Designing a minibinder against a Rhodobacterales nuclease-like protein

A tryptophan on a surface loop is the most distinctive residue of this site on the target, a nuclease-like protein from Rhodobacterales. Around it lie acidic loop residues, a helix and strands bearing arginines. The binder has 63 residues, with two strands followed by three helices. All structures and effects on binding described here come from computation, not experiment.

Target sequence: MPRRQGIHPGKPGQRVPSMKRFLIPVLLAVAVLSWLRDGGAPHGQATAMSRDNTISGRVARVTDGDTFTLSGQRRPIRVWGLDAPEWNQRGGAAATRALRDLIAGRQLTCRVRDIDRYDRIVGQCFLPDGTDITAWMIRKGVAREYCRFSGGYYGTCGRN

Starting binder: MPPYYYYDDDGNLQPSPEYYRKRYFELMAAPDTPENRAALRELVEDYYRKKGLPPEEAEKVLQ

This is the structural model for those sequences.
């Protein structure tokens, strides 16, 4: 993974070669291929945000039990509906480890639920197998449902 | 024991969450000097930036 630190001053694409000499028939290929390269250049054109209010990418780092950042993105994602203990409080280290173990280095797809007043993305995020990260963290017992924001979506509000 | 620094998926060297927690409690237990207060402030402000929060929000916790 470290070799991918090629941020973007030249673009992460090293795969363009085939293009110049054959395709140059040429230019409409560019527009069309934004779709065609969905597998090879996941966020080249669309950036991290799509029109259907989702954002996808591989996890670059996990900050704590409710905050992480996708590769190539400066802005972190706050996990929607999750109330994890703070990093410096009891349970914070365990929640952080649990989230990191679940998602580090993995591809995620997040539904943007909100942009909060600090301009953070509040995302409901899923592993490729469909696992809802918030639900998993709640079931693991390392965090609770944030009922004010989830409205009881995960079914654990009101338990005693 | 998890490392206190690691390379993230973008290849940048980052302090780990374990580093922030360790350093926080070291500084909270340290003598109350101007140098230690400044170090604690810098640590908490850096953590807030990593969460996408403005460093000014850390002031409320430190004050």
């Amino acid at each position: 993974m470290p070799r991918r630190q090629g941020i973007h001053p030249g673009k992460p694409g090293q795969r363009v070669p085939s293009m110049k000499r054959f395709l140059i028939p040429v230019l409409l290929a560019v527009a069309v291929l934004s779709w065609l390269r969905d597998g090879g250049a996941p966020h080249g054109q669309a950036t991290a945000m799509s029109r259907d209010n989702t954002i996808s990418g591989r996890v670059a780092r996990v900050t704590d039990g409710d905050t992480f950042t996708l590769s190539g993105q400066r802005r972190p994602i706050r996990v929607w509906g999750l109330d994890a203990p703070e990093w410096n409080q009891r349970g914070g280290a365990a929640a952080t480890r649990a989230l990191r173990d679940l998602i580090a280095g993995r591809q995620l797809t997040c539904r943007v639920r909100d942009i909060d007043r600090y301009d953070r993305i509040v995302g409901q995020c899923f592993l490729p197998d469909g696992t809802d990260i918030t639900a998993w963290m709640i079931r693991k017992g390392v965090a609770r449902e944030y009922c004010r924001f989830s409205g009881g979506y995960y079914g654990t509000c009101g338990r005693n | 024991m998890p490392p206190y620094y690691y390379y993230d998926d973008d290849g940048n060297l980052q302090p780990s969450p374990e580093y922030y927690r360790k350093r926080y409690f070291e500084l909270m237990a340290a003598p109350d000097t101007p140098e230690n207060r400044a170090a604690l402030r810098e640590l908490v402000e850096d953590y807030y930036r990593k969460k996408g929060l403005p460093p000014e929000e850390a002031e409320k916790v430190l004050q």

The binder's first helix starts out against target Trp87 and Asn88, and its second reaches target Asp64 and Asp66. The loop between its strands meets target Arg58, Ala60 and Ser71. Each mutant is built on and compared with the baseline, the best design up to that point.

1. p.Tyr24Ile + p.Leu53Ile is predicted to destabilize the complex severely. In the baseline, Tyr24 of the first helix lies against target Trp87 and Asn88 and hydrogen-bonds to the latter, while loop residue Leu53 rests on target Tyr118 and Arg120. The mutant cannot be placed reliably on the target, so its contacts are unknown. Isoleucine lacks tyrosine's reach and hydroxyl, and it branches closer to the backbone than leucine, so either change could be responsible. Both are dropped.

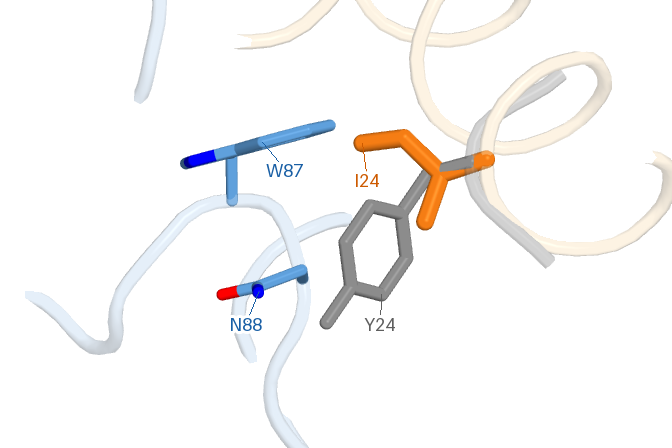
Close-up of p.Tyr24Ile near target Trp87 and Asn88, with the mutant overlaid on the earlier pose; the old side chain is gray, the new one orange and target residues blue. Throughout, dashed lines are the polar contacts of just the one model drawn; the text follows the consensus of the predictions, so the two can differ.

2. With p.Tyr20Ile, the binder is predicted to bind more tightly. This first-helix position touches target Trp87 both before and after the change, and the binder settles into a different pose. A compact hydrophobic side chain may fit beside the indole ring more easily than a second bulky aromatic, although the contacts alone do not establish this. Ile20 enters the baseline.

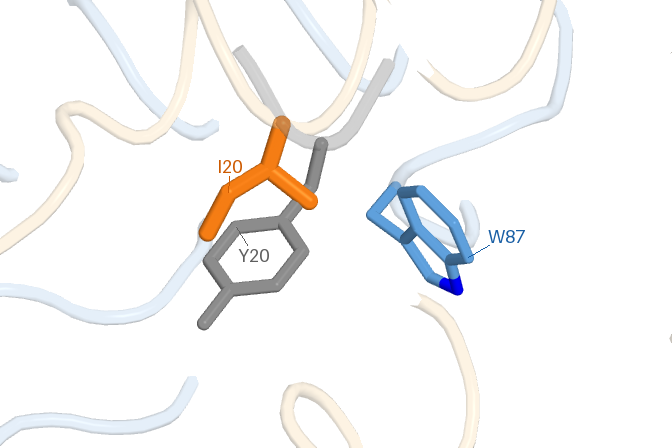
Position 20 of the binder in p.Tyr20Ile, shown with target Trp87.

3. p.Val61Phe is predicted to be deleterious. Binder Val61, in the third helix, only grazes target Asn88, and phenylalanine does no more despite its size. The binder moves, perhaps to accommodate a ring that brings no new interaction. Val61 stays.

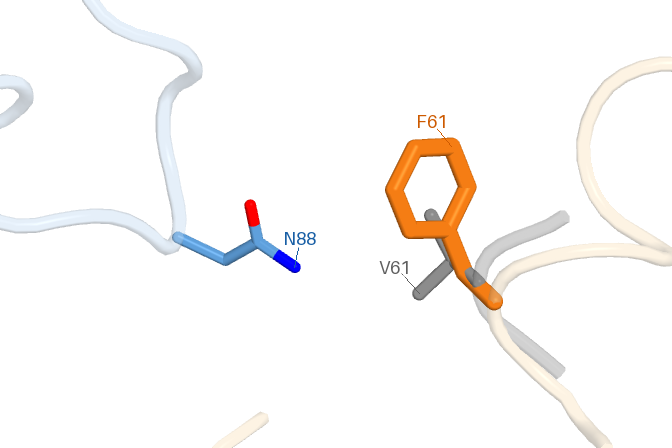
The p.Val61Phe change beside target Asn88, with the old binder superposed on the new pose.

4. The pair p.Val44Ala + p.Val61Phe is predicted to bind much more weakly. Neither valine nor alanine at position 44, in the second helix, keeps up a contact with the target. Phe61 now lies against target Glu86 and Asn88, and binder Glu57 picks up target Tyr118, but the binder is repositioned and its Asp9 loses a hydrogen bond to target Ser71. Phe61 is already unfavorable alone, and this mutant cannot show what Ala44 would do without it. Neither change is kept.

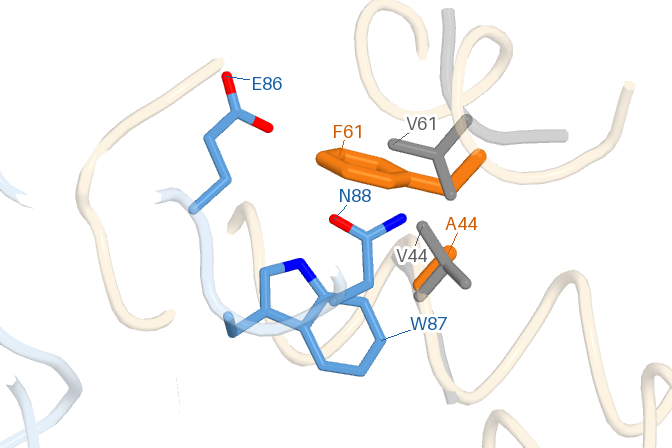
The changes p.Val44Ala + p.Val61Phe with target Glu86, Trp87 and Asn88, the old binder overlaid on the new pose.

5. Weaker binding is predicted for p.Asp10Leu. From the loop between the binder's strands, Asp10 forms a salt bridge with target Arg61 and hydrogen-bonds to Ser71 and the backbone of Gly72. Leucine can do none of this and has no lasting contact. As the binder moves, its Asp8 and Asp9 also lose their salt bridges to target Arg61 and Arg58, respectively, while its Lys51 gains a contact with target Thr67. The carboxylate seems to help hold the whole loop in place, and Asp10 remains.

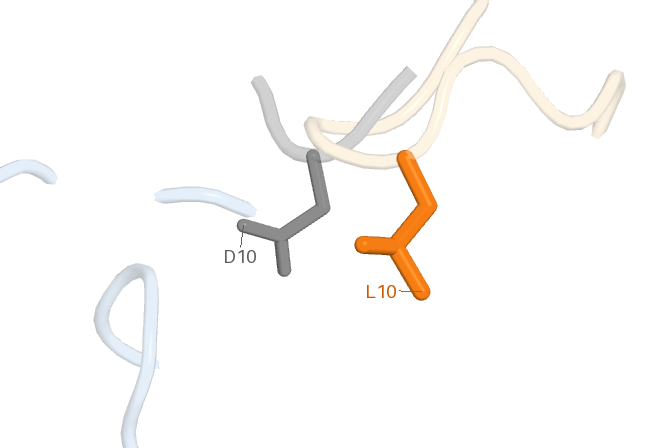
The p.Asp10Leu change with the old binder superposed on the new pose; no target residue is near enough to be drawn.

6. p.Tyr6His is predicted to destabilize the complex. Tyr6, on the binder's first strand, brushes target Ala60, Arg61 and Val62, whereas the smaller histidine brushes only Arg61. In the altered pose, binder Lys51 gains target Thr67, but Asp8 loses its salt bridge to target Arg61, and Asp9 loses its contact with Arg58 and its backbone hydrogen bond to Ala60. The tyrosine may therefore support the neighboring loop despite its own light contacts. The baseline keeps Tyr6.

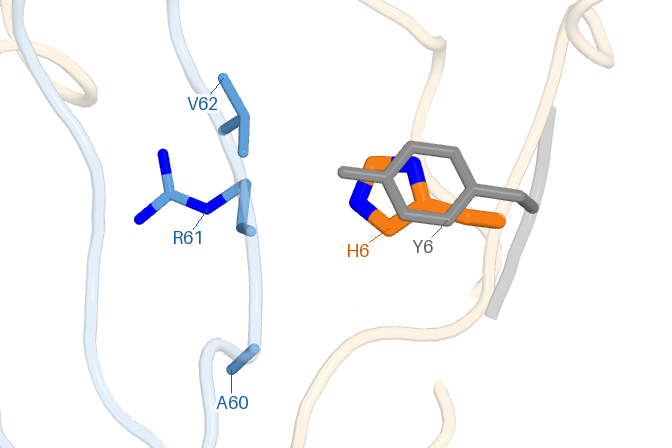
A view of p.Tyr6His alongside target Ala60, Arg61 and Val62.

7. The change p.Asp10Glu is predicted to be neutral. Glutamate preserves the salt bridge to target Arg61 and the hydrogen bond to the Gly72 backbone. With some movement of the binder, it gives up the hydrogen bond to target Ser71 but still touches that residue, and it also reaches Ala60. The acidic group appears to matter more here than the exact length of the side chain. With no gain, Asp10 is retained.

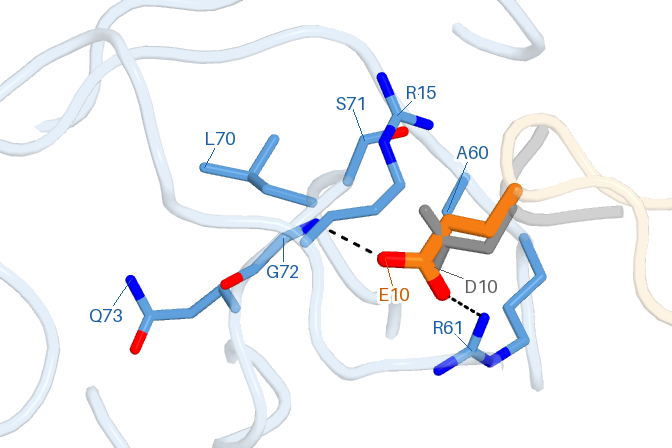
The p.Asp10Glu change among target residues including Ala60, Arg61, Ser71 and Gly72, with the old binder overlaid on the new pose.

8. p.Arg21Asn is predicted to be strongly deleterious. Arg21, in the first helix, hydrogen-bonds to the backbone of target Trp87 and leans on Ala93. The shorter asparagine keeps the bond but loses Ala93. The binder resettles, with Tyr6 and Pro17 touching target Arg100 and Glu18 pairing with target Arg97. Meanwhile, Asp8 and Asp10 lose their salt bridges to target Arg61, and Asp9 its bond to target Ser71. Arginine's length may let it reach the Trp87 backbone without pulling those residues off their partners. Arg21 stays.

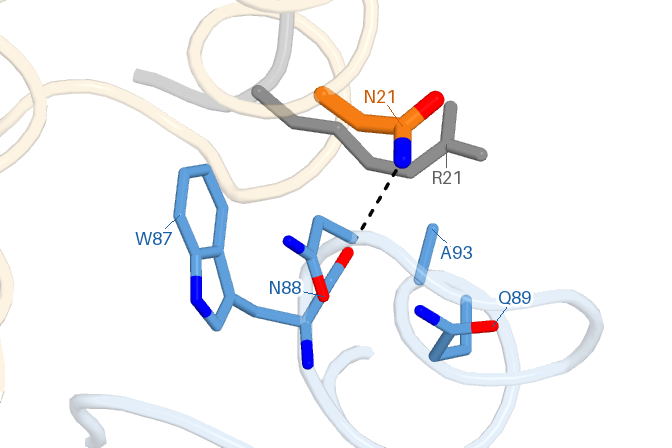
Binder change p.Arg21Asn, shown with target Trp87, Asn88, Gln89 and Ala93.

9. Far weaker binding is predicted for p.Tyr24Leu + p.Gly52Met. Leucine removes the ring that meets target Trp87 and the hydroxyl available to Asn88. Methionine adds bulk and restricts the backbone at a loop glycine that just skims target Pro76, Tyr118 and Arg120. No dependable model of the complex emerges. Both mutants that replace Tyr24 end this way, which suggests that it matters, but each carries a second change that could be the cause. The baseline is unchanged.

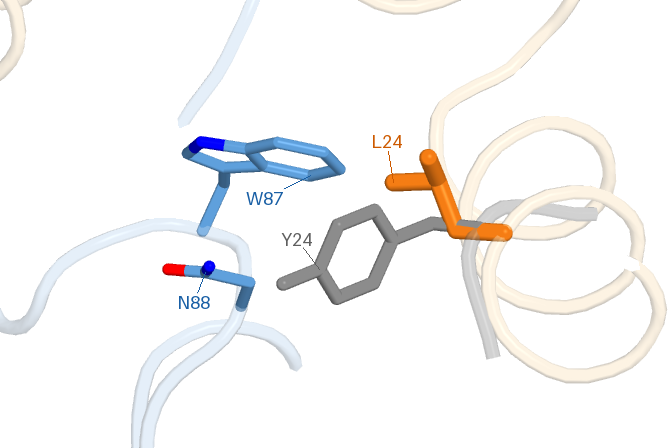
The p.Tyr24Leu change near target Trp87 and Asn88, with the mutant superposed on the earlier pose.

10. p.Asp9Tyr + p.Pro17Tyr is predicted to stabilize the complex. Tyr9 keeps the contacts with target Arg58 and Ala60, including the backbone hydrogen bond, but gives up the Arg58 salt bridge and the link to Ser71. In the first helix, Pro17 touches only target Thr96, whereas Tyr17 lies among Asp64, Trp87, Ala93 and Thr96 and hydrogen-bonds to the backbones of Trp87, Gly92 and Ala93. The new pose costs binder Asp10 its salt bridge to target Arg61, and binder Arg21 its contact with target Ala93. Filling the space between the target's loops and helix is a plausible source of the gain, but the two changes are not separated. Both join the baseline.

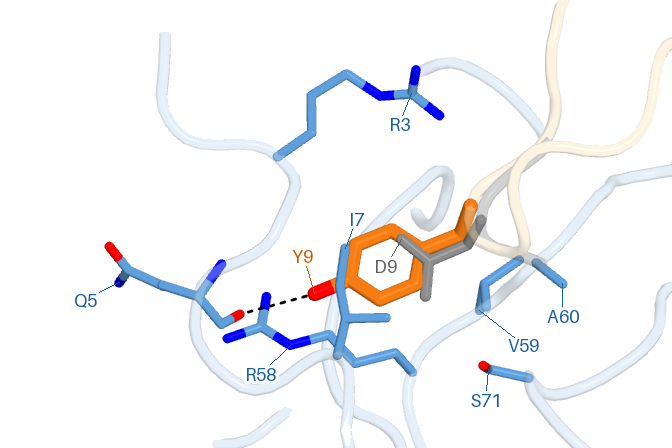
The p.Asp9Tyr change with nearby target residues, including Arg58, Val59, Ala60 and Ser71.

11. p.Asp46Glu is predicted to destabilize the complex greatly. Neither acid at this second-helix position holds a contact with the target, yet the binder's placement changes. The contacts do not explain so large an effect from one added methylene. Asp46 is kept.

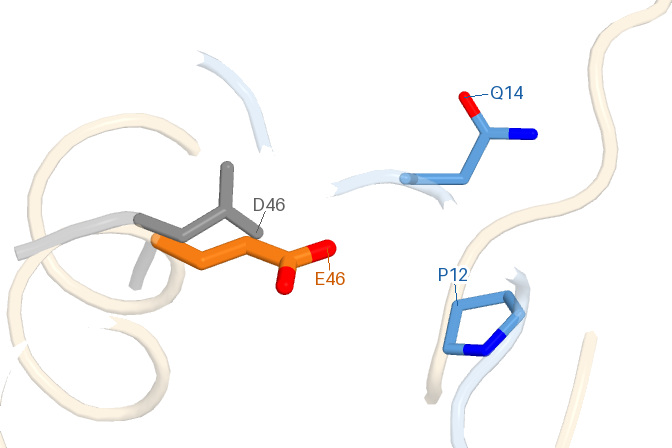
The p.Asp46Glu change with target Pro12 and Gln14, the old binder overlaid on the new pose.

12. The p.Tyr47Arg mutant is predicted to bind more weakly. Tyr47, in the second helix, spans target Asp64 and Trp87 and hydrogen-bonds to Asp64. Arginine might seem a natural partner for that acid, but it bonds to the backbone of target Thr63 instead, keeping only the Trp87 contact. Binder Tyr17 adds interactions with target Gly92 and Thr96, and binder Arg21 with target Trp87, evidently without compensating. A rigid ring tipped with a hydroxyl seems the better fit, and Tyr47 remains.

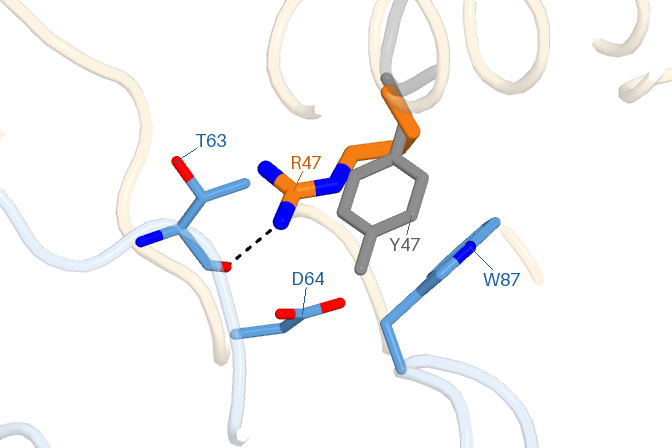
Binder change p.Tyr47Arg beside target Thr63, Asp64 and Trp87.

13. A strongly deleterious effect is predicted for p.Asp10Ser. In this baseline, Asp10 has no salt bridge but still hydrogen-bonds to target Ser71 and the Gly72 backbone. Serine, though polar, holds on to neither. Taken with the leucine and glutamate mutants, this suggests a need for a hydrogen-bond acceptor with enough reach, which either carboxylate supplies. Asp10 again stays.

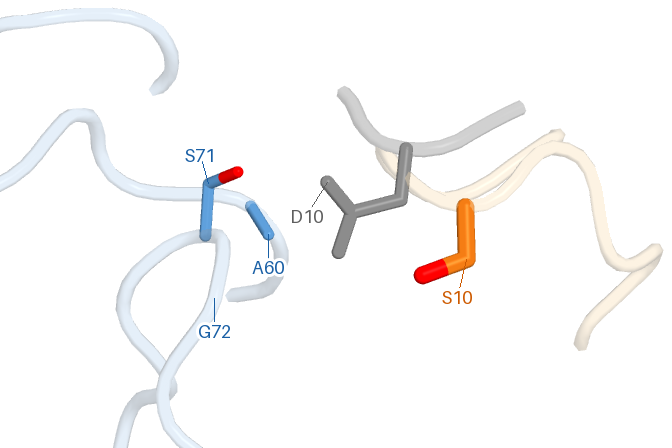
A view of p.Asp10Ser with target Ala60, Ser71 and Gly72.

14. p.Tyr9Asp + p.Tyr17Phe is predicted to destabilize the complex. Phe17 touches the same four target residues as Tyr17 but, lacking the hydroxyl, makes none of its hydrogen bonds. The restored Asp9 does not recover its earlier partners and merely grazes target Gly72. With the binder displaced, Asp8 loses its salt bridge to target Arg61 and Asp10 lets go of target Ser71, although Arg21 regains target Ala93. The cost could come from either change or both, and the two tyrosines are retained.

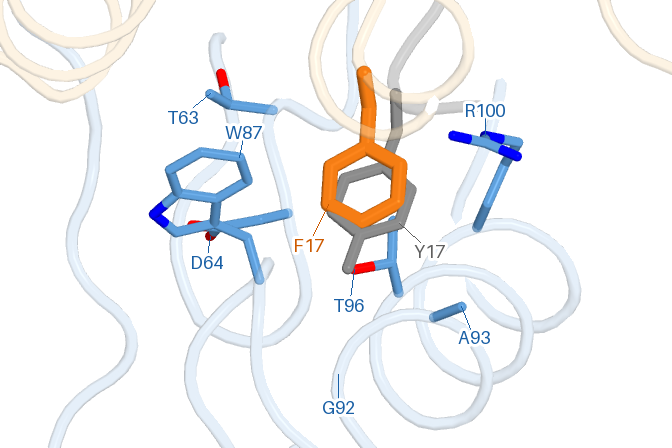
The p.Tyr17Phe change surrounded by target residues including Asp64, Trp87, Gly92, Ala93 and Thr96.

15. On its own, p.Val44Ala is predicted to be beneficial. Val44 touches target Trp87 in the present baseline, and alanine gives up that contact. In exchange, binder Tyr48 gains a hydrogen bond to target Glu86, and binder Val61 comes to rest against target Trp87 and Asn88. The smaller side chain probably lets these neighbors close in on the target loop. The contrast with mutant 4 may reflect the bulky Phe61 there, or the two tyrosines added since. Ala44 enters the baseline.

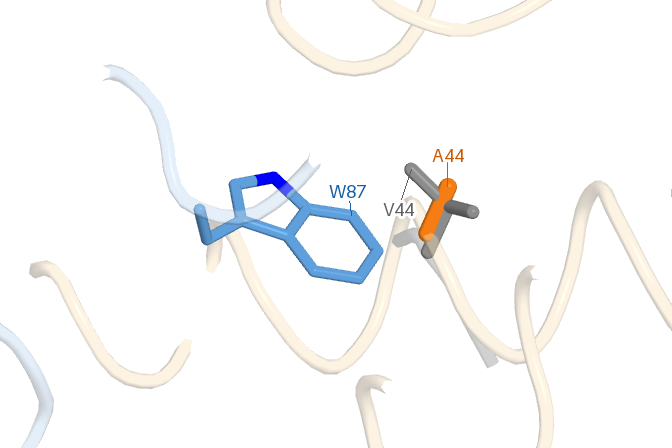
Binder change p.Val44Ala next to target Trp87.

16. p.Tyr9Glu is predicted to bind far more weakly. Rather than pairing with target Arg58, glutamate loses both Arg58 and Ala60, along with the backbone hydrogen bond, and only brushes target Gln73. As in mutant 14, the binder moves, Asp8 parts from target Arg61, Asp10 parts from target Ser71, and Arg21 regains target Ala93. Aspartate does engage this strand in the early designs, so an acid is not excluded in itself. In the later baselines, however, tyrosine seems to seat the loop better than either acid. Tyr9 stays.

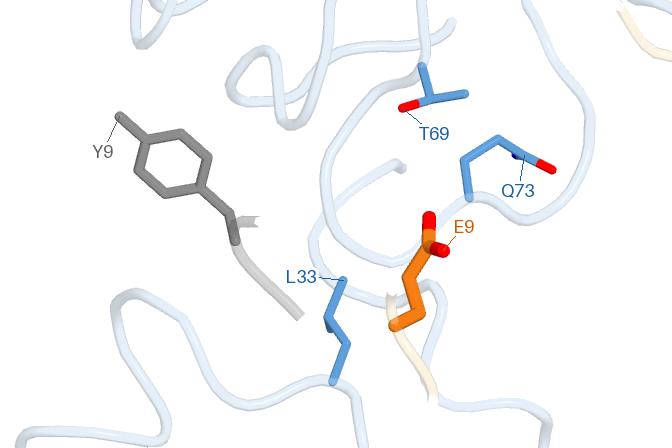
The p.Tyr9Glu change with target Leu33, Thr69 and Gln73, the old binder superposed on the new pose.

The best design overall is mutant 15, which differs from the start by p.Asp9Tyr + p.Pro17Tyr + p.Tyr20Ile + p.Val44Ala. It is predicted to bind much more tightly than the starting binder, and its interface is modelled with confidence.

Final binder: MPPYYYYDYDGNLQPSYEYIRKRYFELMAAPDTPENRAALRELAEDYYRKKGLPPEEAEKVLQ

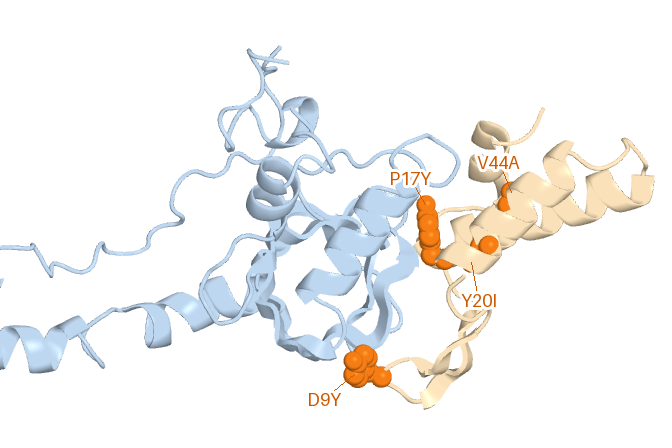
The whole final complex, with the target pale blue, the binder pale orange and side chains that differ from the start as orange spheres.

The predictions favor a binder that surrounds target Trp87 with well-fitted side chains and offers hydrogen bonds to the polar groups around it. On the binder, this means a compact isoleucine at 20, a long arginine at 21 and a tyrosine at 47 to reach target Asp64. A small alanine at 44 appears to make room for Tyr48 and Val61. Tyrosines at 17 and 24 contribute both ring contacts and hydrogen bonds, though neither is tested alone. Binder Lys51 pairs with target Asp64 and Asp66 and Glu18 with target Arg100, but their importance is untested.

At the target's Arg58 to Arg61 strand and the nearby Ser71 and Gly72, the predictions favor tyrosine at binder positions 6 and 9 and a carboxylate at 10. They disfavor leucine or serine at 10, asparagine at 21, phenylalanine at 61 and, for unclear reasons, glutamate at 46. They also caution against placing a charge simply because its opposite lies nearby, since neither Arg47 nor Glu9 forms the salt bridge that the target seems to offer.